Side-chain changes in an antibody Fv designed against an XRE family transcriptional regulator

Target, an XRE family transcriptional regulator from Phyllobacteriaceae: MTQHSPRSSAPKSNPMTPATYEDLDVEAIKAVAAGNASESQQKRAIGWIVHKAAMTHDEPFVPGQPDVTAHLTGRMNVGRQILKLVNVPIHLLTKTERKS

Starting antibody Fv: VH: EVKLHQSGAELVNPGASVKISCKAPGYTFTNEKIEWVKQRPGHGLEWIGEINPKKGITNYNEKFKDKATFTADTSSNTAYMQLSSLTSDDSAVYYCAKDDIAYWGQGTTVTVSS VL: DIELTQSPSSMYASLGERVTITCKASQDIDYNLNWFQQKPGKSPKTLIYHTVFLKDGVPSRFSGSGSGQDYSLIISSLEFEDMGIYYCLQFRKSPWTFGGGTKLELK

In silico complex, binder last:
Amino acid sequence: MTQHSPRSSAPKSNPMTPATYEDLDVEAIKAVAAGNASESQQKRAIGWIVHKAAMTHDEPFVPGQPDVTAHLTGRMNVGRQILKLVNVPIHLLTKTERKS
Amino acid sequence: EVKLHQSGAELVNPGASVKISCKAPGYTFTNEKIEWVKQRPGHGLEWIGEINPKKGITNYNEKFKDKATFTADTSSNTAYMQLSSLTSDDSAVYYCAKDDIAYWGQGTTVTVSS
Amino acid sequence: DIELTQSPSSMYASLGERVTITCKASQDIDYNLNWFQQKPGKSPKTLIYHTVFLKDGVPSRFSGSGSGQDYSLIISSLEFEDMGIYYCLQFRKSPWTFGGGTKLELK
């Protein structure tokens, strides 16, 4: 077990605290926004959004602070929705009209 | 889907060199990194290193720094790995891969004769 | 170097069974982990990237989870085509390293 600070502890005191990032996260997000990201950068960008920005895997409950809990839960829900869409199998997608 | 096509199997003498190619048709090499991986029976998978053809930057696993040399030809979308001073320990299947080892070539078997 | 320890090294499982394969890193790899399947005589095939994202074309019975140093690949209902060797890879820190593999065999 590493001795690092607890995950996402700052948002539990202030839920508006920005997610941490590294230089490669910034580069990936910028490249996606500009429409010229490599496949590696695209995967890094979606990973940062789901894992870090949305705190999708973190426990959102903060005892005694229902407003903070609600904020963190809403943040997490965005990540859960994105992850769901990423993992939908392509072959289940259709734009064609219904067939008899 | 992106397909990486590698050059064919090599049977070589100890002390010789071999150059393995990895081609990604229909893909612009200059924006992506190419990874190289070694697989021997009983020894698992080993990352040899990578090349970024656009930036001309290579990064080698220290274990392979004196064994492998990466180059690329962006006009032909082909990456190369040269293995030098071959010994029996270099007999393995070598793979190229791209995008943080998310897409794999078919592998190139190198056999160093005894 | 970051060491990845896969468990178990081999296992037998029955069709329809839920299978869990673990990968433990010697330090925090911050979701930078991919899972691969390799069948005899074939190159590895990527199943999951960045811990949780299913690669397109991979059956939905495969999933990944984990954080920090502890990661898992899960097959919800084993099928015959799932036999092979499974590997994890960390790409947090150079040199990138693979787990030792988990051989999955039909009981």
């Amino acid at each position: 077990m590493t001795q690092h600070s607890p995950r996402s502890s700052a948002p539990k005191s202030n839920p508006m605290t920005p997610a941490t990032y590294e230089d490669l996260d910034v580069e990936a997000i910028k490249a996606v926004a500009a429409g010229n990201a490599s496949e590696s950068q695209q995967k890094r960008a979606i990973g940062w959004i789901v894992h870090k920005a949305a705190m999708t895997h973190d426990e959102p409950f903060v005892p005694g602070q229902p407003d903070v809990t609600a904020h963190l839960t809403g943040r997490m829900n965005v990540g859960r929705q994105i992850l769901k869409l990423v993992n939908v199998p392509i072959h289940l997608l259709t734009k064609t009209e219904r067939k008899s | 889907e992106v397909k990486l096509h590698q050059s064919g199997a090599e049977l070589v003498n100890p002390g010789a060199s071999v150059k393995i190619s990895c081609k990604a048709p229909g893909y612009t090499f200059t924006n992506e990194k190419i990874e190289w991986v070694k697989q021997r029976p009983g020894h698992g998978l080993e990352w040899i290193g990578e090349i970024n053809p656009k930036k001309g930057i290579t990064n080698y696993n220290e274990k392979f720094k004196d064994k492998a040399t990466f180059t690329a030809d962006t006009s032909s979308n082909t990456a190369y790995m040269q293995l030098s001073s071959l010994t029996s320990d270099d007999s393995a299947v070598y793979y190229c891969a791209k995008d943080d080892i998310a897409y794999w070539g078919q592998g190139t078997t190198v056999t160093v004769s005894s | 170097d970051i060491e990845l320890t896969q468990s178990p090294s081999s296992m037998y499982a029955s069709l329809g069974e839920r299978v869990t394969i673990t990968c433990k890193a010697s330090q925090d790899i911050d979701y930078n982990l991919n899972w691969f399947q390799q069948k005899p005589g074939k190159s590895p095939k990527t199943l999951i990237y960045h811990t949780v994202f299913l690669k397109d074309g991979v059956p939905s019975r495969f999933s990944g989870s984990g954080s920090g140093q502890d990661y898992s690949l899960i097959i919800s209902s084993l099928e015959f085509e799932d036999m092979g060797i499974y590997y994890c890879l960390q790409f947090r820190k150079s040199p990138w390293t693979f787990g030792g593999g988990t051989k999955l065999e039909l009981k």

The site was largely helical. It included a polar stretch around S38, E39 and S40, the basic residues K43, R44 and K52, and a mostly nonpolar patch formed by I46, G47, V50, H51, L83 and V86, with H57, N87 and I90 nearby. Target residues carry no prefix here, whereas binder residues are marked H: for the heavy chain or L: for the light chain and are numbered sequentially along each. Every structure and binding outcome described was computed, and none came from an experiment.

The L:K55E form of the binder was predicted to grip the target more tightly than the starting design. The original lysine, in CDR-L2, had no lasting contact with the target, whereas the glutamate formed a salt bridge with K43. Placing a negative charge beside this basic residue probably accounted for the gain, which came despite the loss of a hydrogen bond from H:E32 to the backbone of E39. The change was carried forward.

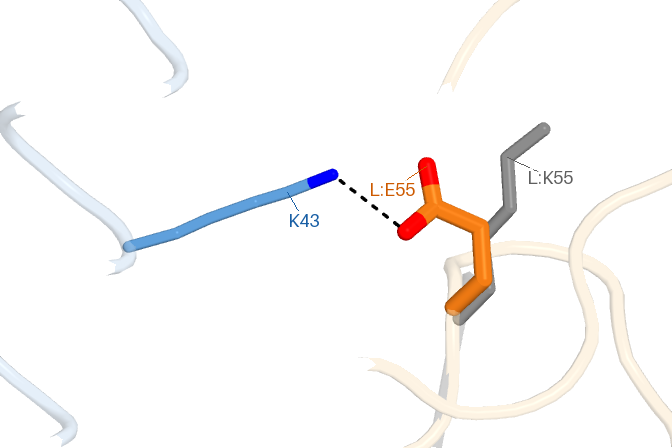
L:K55E is shown beside target K43, with the old side chain in gray, the new one in orange and the target residue in blue. Throughout, dashed lines are the polar contacts of just the one model drawn; only those that persist from model to model count as bonds in the text.

With L:Y31F/L:D56L introduced, the computed affinity fell below that of the best design so far. In CDR-L1, the phenylalanine lay against H51 and H57 as the tyrosine had, and in CDR-L2 the leucine rested on I90, which the aspartate had only grazed. However, L:V52 and L:L54 both lost their backbone hydrogen bonds to N87. That loss may have outweighed the added nonpolar contact, although it could not be assigned to either change alone. Neither was kept.

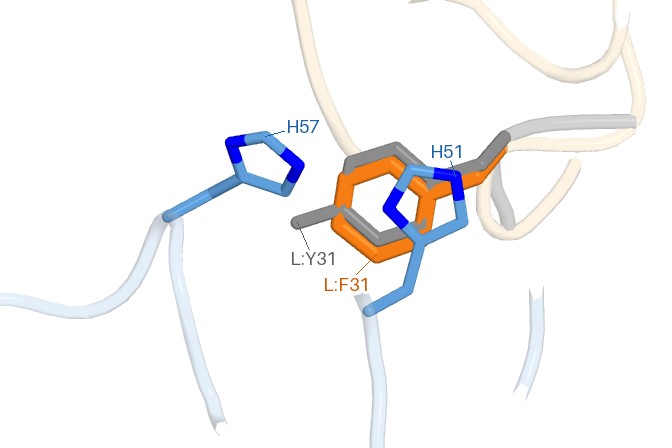
L:Y31F is shown with target H51 and H57.

The L:Y31G variant was built from the best design so far and was predicted to be much the weaker binder. The tyrosine had leaned on H51 and H57, but with glycine the binder could not be placed reliably on the target. Glycine removes the entire side chain and makes a loop more flexible, and either effect could have contributed.

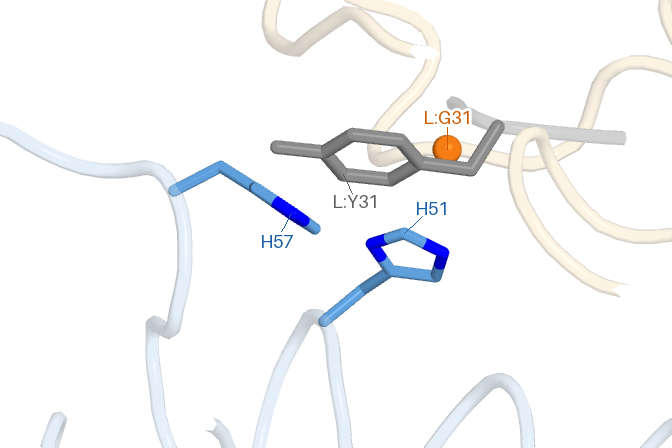
The site of L:Y31G is shown with target H51 and H57.

The L:Y31T form was expected to hold the target less tightly than the best design so far. Threonine preserved the contact with H51 but no longer reached H57. Together with the glycine result, this suggested that the position needed a side chain broad enough to span both histidines, as the rings of tyrosine and phenylalanine had done. The tyrosine stayed.

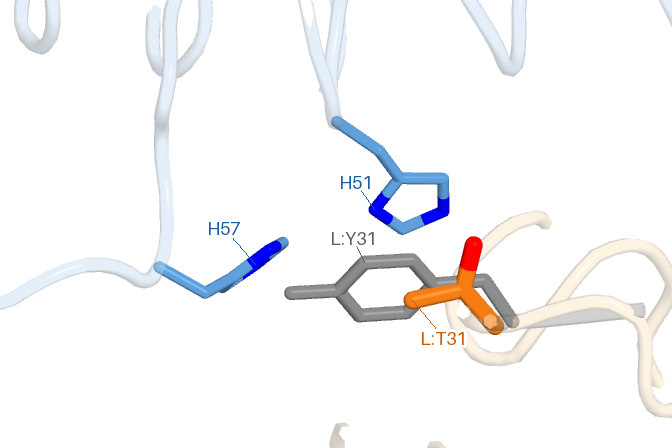
L:Y31T is shown next to target H51 and H57.

With H:A102L/L:F53H introduced, the predicted affinity fell sharply relative to the best design so far. H:A102, in CDR-H3, had only brushed K43, while L:F53, in CDR-L2, had nestled among I46, G47, V50, H51, L83 and V86. The variant yielded no dependable bound structure. A smaller, more polar histidine would be a poor match for that largely hydrophobic patch, but crowding by the new leucine could not be excluded. Both changes were dropped.

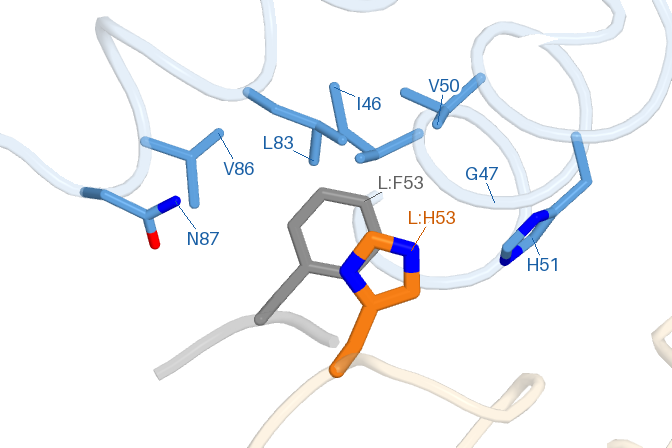
L:F53H is shown among target I46, G47, V50, H51, L83, V86 and N87.

The H:E32R variant, made from the best design so far, was modelled as the weaker binder of the two. This CDR-H1 glutamate had made only glancing contact with S38, and the arginine merely skimmed S38 and E39, forming no salt bridge with the latter. Elsewhere, H:D99 lost its packing against S40 and H:Y103 its packing against E39, while like charges came together between L:D30 and E22 and between L:R92 and R44. The long, positive side chain may have shifted the fit of both chains, and it was not retained.

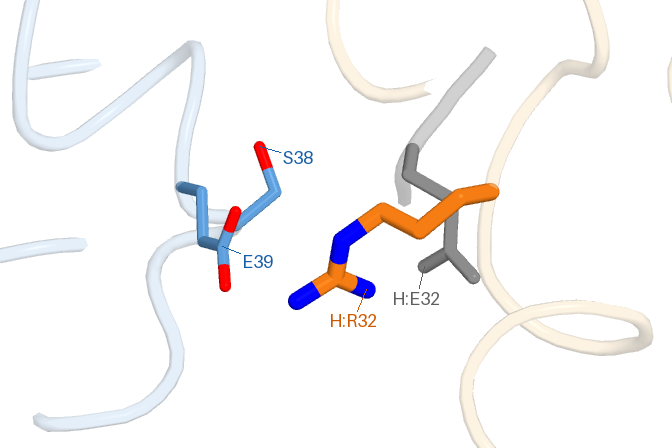
H:E32R is shown with target S38 and E39.

The L:F53W form was predicted to grip the target far less tightly than the best design so far. Phenylalanine had covered the patch around I46, V50 and L83, whereas tryptophan left the bound arrangement too uncertain for contacts to be read. Because the side chain remained aromatic, the result pointed to a requirement of size and shape, with the larger indole perhaps failing to fit. A close preference for phenylalanine was also consistent with the earlier variant containing histidine.

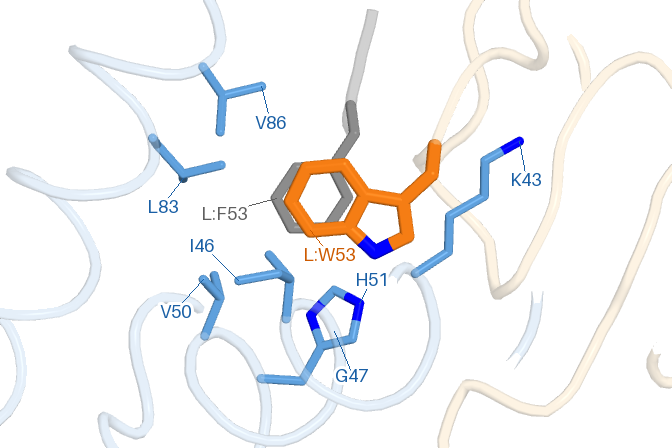
L:F53W is shown among target K43, I46, G47, V50, H51, L83 and V86.

With L:L54W introduced into the best design so far, the modelled affinity fell. This CDR-L2 leucine had engaged N87 through a backbone hydrogen bond. Tryptophan kept that bond and also lay against N87, and L:D30 gained packing against K52. These added contacts did not explain the decline, and the leucine remained.

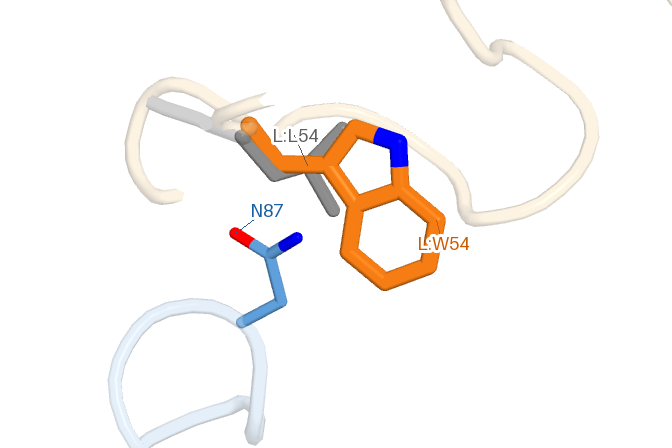
L:L54W is shown beside target N87.

The L:Y49D variant was derived from the best design so far and was computed to bind more weakly. Like the framework tyrosine it replaced, the aspartate sat against K43, but it made no salt bridge, and H:Y103 lost its contact with E39. A broad ring may have supported the long hydrocarbon portion of the lysine better than a short carboxylate could. An opposite charge near K43 was therefore not sufficient in itself.

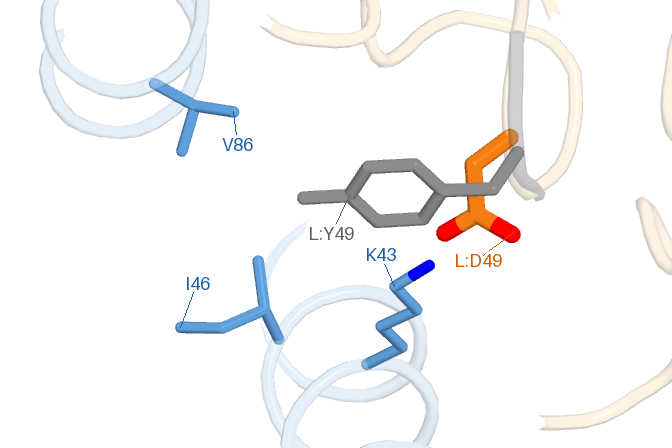
L:Y49D is shown with target K43, I46 and V86.

The L:N32F form was predicted to hold the target more tightly than the best design so far. The CDR-L1 asparagine had made no consistent contact, whereas the phenylalanine settled against R44. Aromatic rings pair well with the flat, charged end of arginine and with its aliphatic stem, so this contact plausibly supplied the gain, even though L:R92 now lay near the like charge of R44. The change was carried forward with L:K55E.

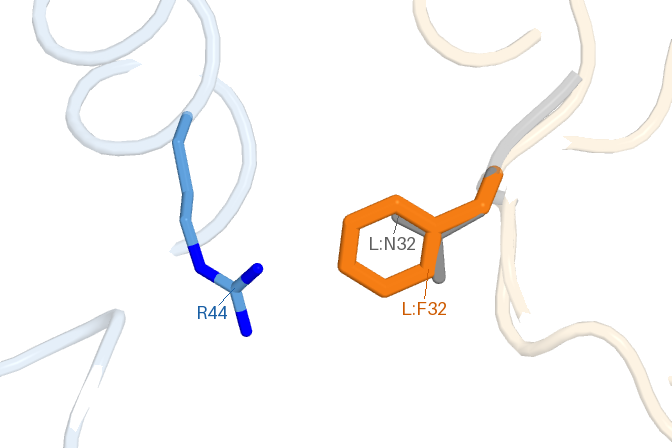
L:N32F is shown next to target R44.

With L:L33V added to this new best design, the predicted affinity held about steady. Neither leucine nor valine at this CDR-L1 position maintained contact with the target. Exchanging one branched hydrophobic residue for a smaller one apparently mattered little to the interface, and the change was not adopted.

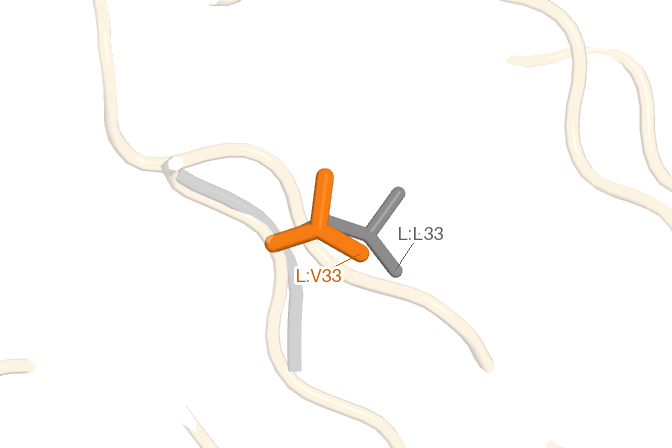
L:L33V is shown with no target residue near enough to be drawn.

The L:D56Y variant was built from the best design so far and was predicted to be neither clearly stronger nor weaker. In that design the aspartate already rested against I90, and the tyrosine did the same. The larger ring found no additional steady partner, which may explain why it brought no advantage. The aspartate was left in place.

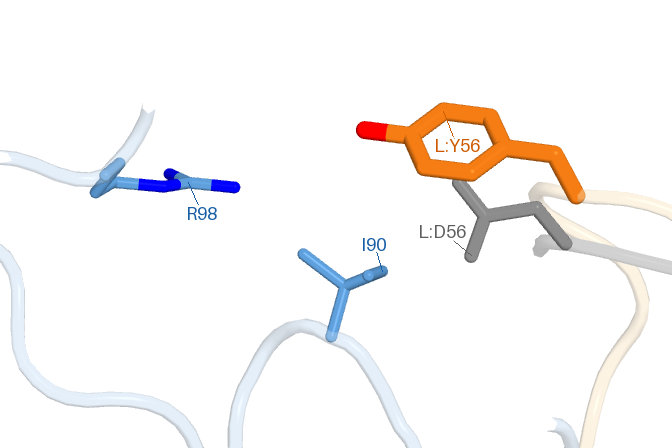
L:D56Y is shown with target I90 and R98.

The H:E32T form was expected to grip the target much less tightly than the best design so far. By this stage the glutamate lay against S38 and had regained its hydrogen bond to the backbone of E39. With threonine, no trustworthy binding geometry emerged. The short, branched side chain may have been unable to reach the target backbone, or may have altered the shape of the loop.

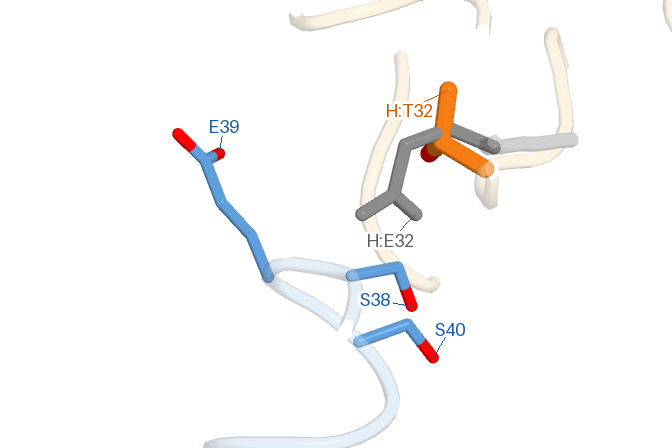
H:E32T is shown laid onto the earlier design's pose, with target S38, E39 and S40.

With H:E32N/H:D99Q introduced, the computed affinity dropped below that of the best design so far. The asparagine only grazed S38, E39 and S40 and lacked the glutamate's hydrogen bond. In CDR-H3, glutamine removed the aspartate's negative charge from beside E39 and still touched S40, but it gave up both the packing against E39 and a hydrogen bond to the S40 backbone. The lost bonds may have cost more than the charge relief returned, although the two changes were not tested separately. Neither was kept.

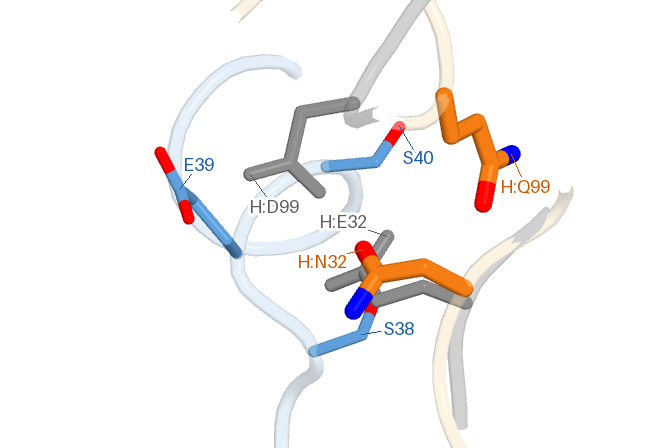
H:E32N/H:D99Q is shown with target S38, E39 and S40.

The H:A102N/H:Y103E variant, made in CDR-H3 of the best design so far, was predicted to be the stronger binder. Where alanine had scarcely reached K43, asparagine lay against it and formed a hydrogen bond. The glutamate gave up the tyrosine's hydrogen bond to K43 and sat near the like charge of E39, as L:E55 now also did. H:Y27 gained a hydrogen bond to the backbone of A37, while H:D99 lost its close approach to E39 and its bond to the S40 backbone. The new contacts with K43 and A37 may have outweighed the losses, but neither change could be credited alone. Both were carried forward.

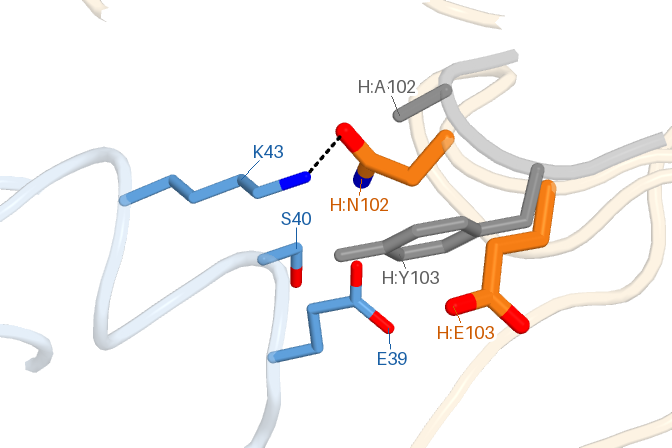
H:A102N/H:Y103E is shown with target E39, S40 and K43.

The L:Y49L form was modelled as holding the target far less tightly than this updated best design. Leucine still touched K43 as the tyrosine had, but H:N102 lost both its hydrogen bond and its packing with that lysine, and H:Y27 lost its bond to A37. Since aspartate here had also cost a heavy-chain contact, the tyrosine probably helped to position K43 and the heavy chain relative to one another. It was retained.

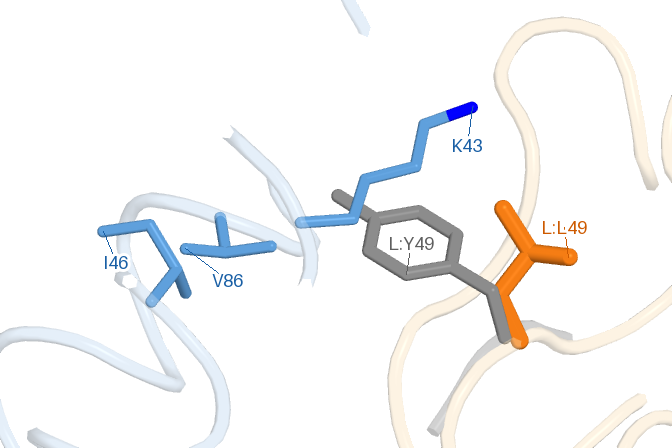
L:Y49L is shown with target K43, I46 and V86.

The best design overall combined H:A102N/H:Y103E with L:N32F/L:K55E. It was predicted to bind far more strongly than the starting design, and its interface was modelled with confidence.

Final antibody Fv: VH: EVKLHQSGAELVNPGASVKISCKAPGYTFTNEKIEWVKQRPGHGLEWIGEINPKKGITNYNEKFKDKATFTADTSSNTAYMQLSSLTSDDSAVYYCAKDDINEWGQGTTVTVSS VL: DIELTQSPSSMYASLGERVTITCKASQDIDYFLNWFQQKPGKSPKTLIYHTVFLEDGVPSRFSGSGSGQDYSLIISSLEFEDMGIYYCLQFRKSPWTFGGGTKLELK

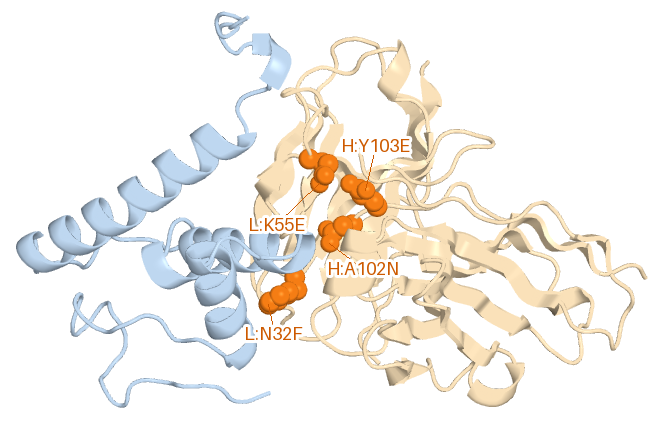
The whole final complex is shown with the target in pale blue, the binder in pale orange and the side chains that differ from the start as orange spheres.

Taken together, the predictions favored a light chain that presented well-fitted aromatic rings: phenylalanine at L:53 on the hydrophobic patch, tyrosine at L:31 across H51 and H57, phenylalanine at L:32 against R44, and tyrosine at L:49 against K43. They also favored polar partners around K43, namely glutamate at L:55 and asparagine at H:102, the latter tested only alongside glutamate at H:103. Glutamate was preferred at H:32, where it reached the backbone of E39, and the backbone bonds from L:V52 and L:L54 to N87 appeared worth preserving. Salt bridges from H:K98 to E39, L:D30 to K52 and L:R92 to E22 were present but were never probed. Valine at L:33 and tyrosine at L:56 were tolerated without benefit. The predictions argued against removing the rings at L:31 or L:49, altering the ring at L:53, placing tryptophan at L:54, and shortening H:E32 or reversing its charge.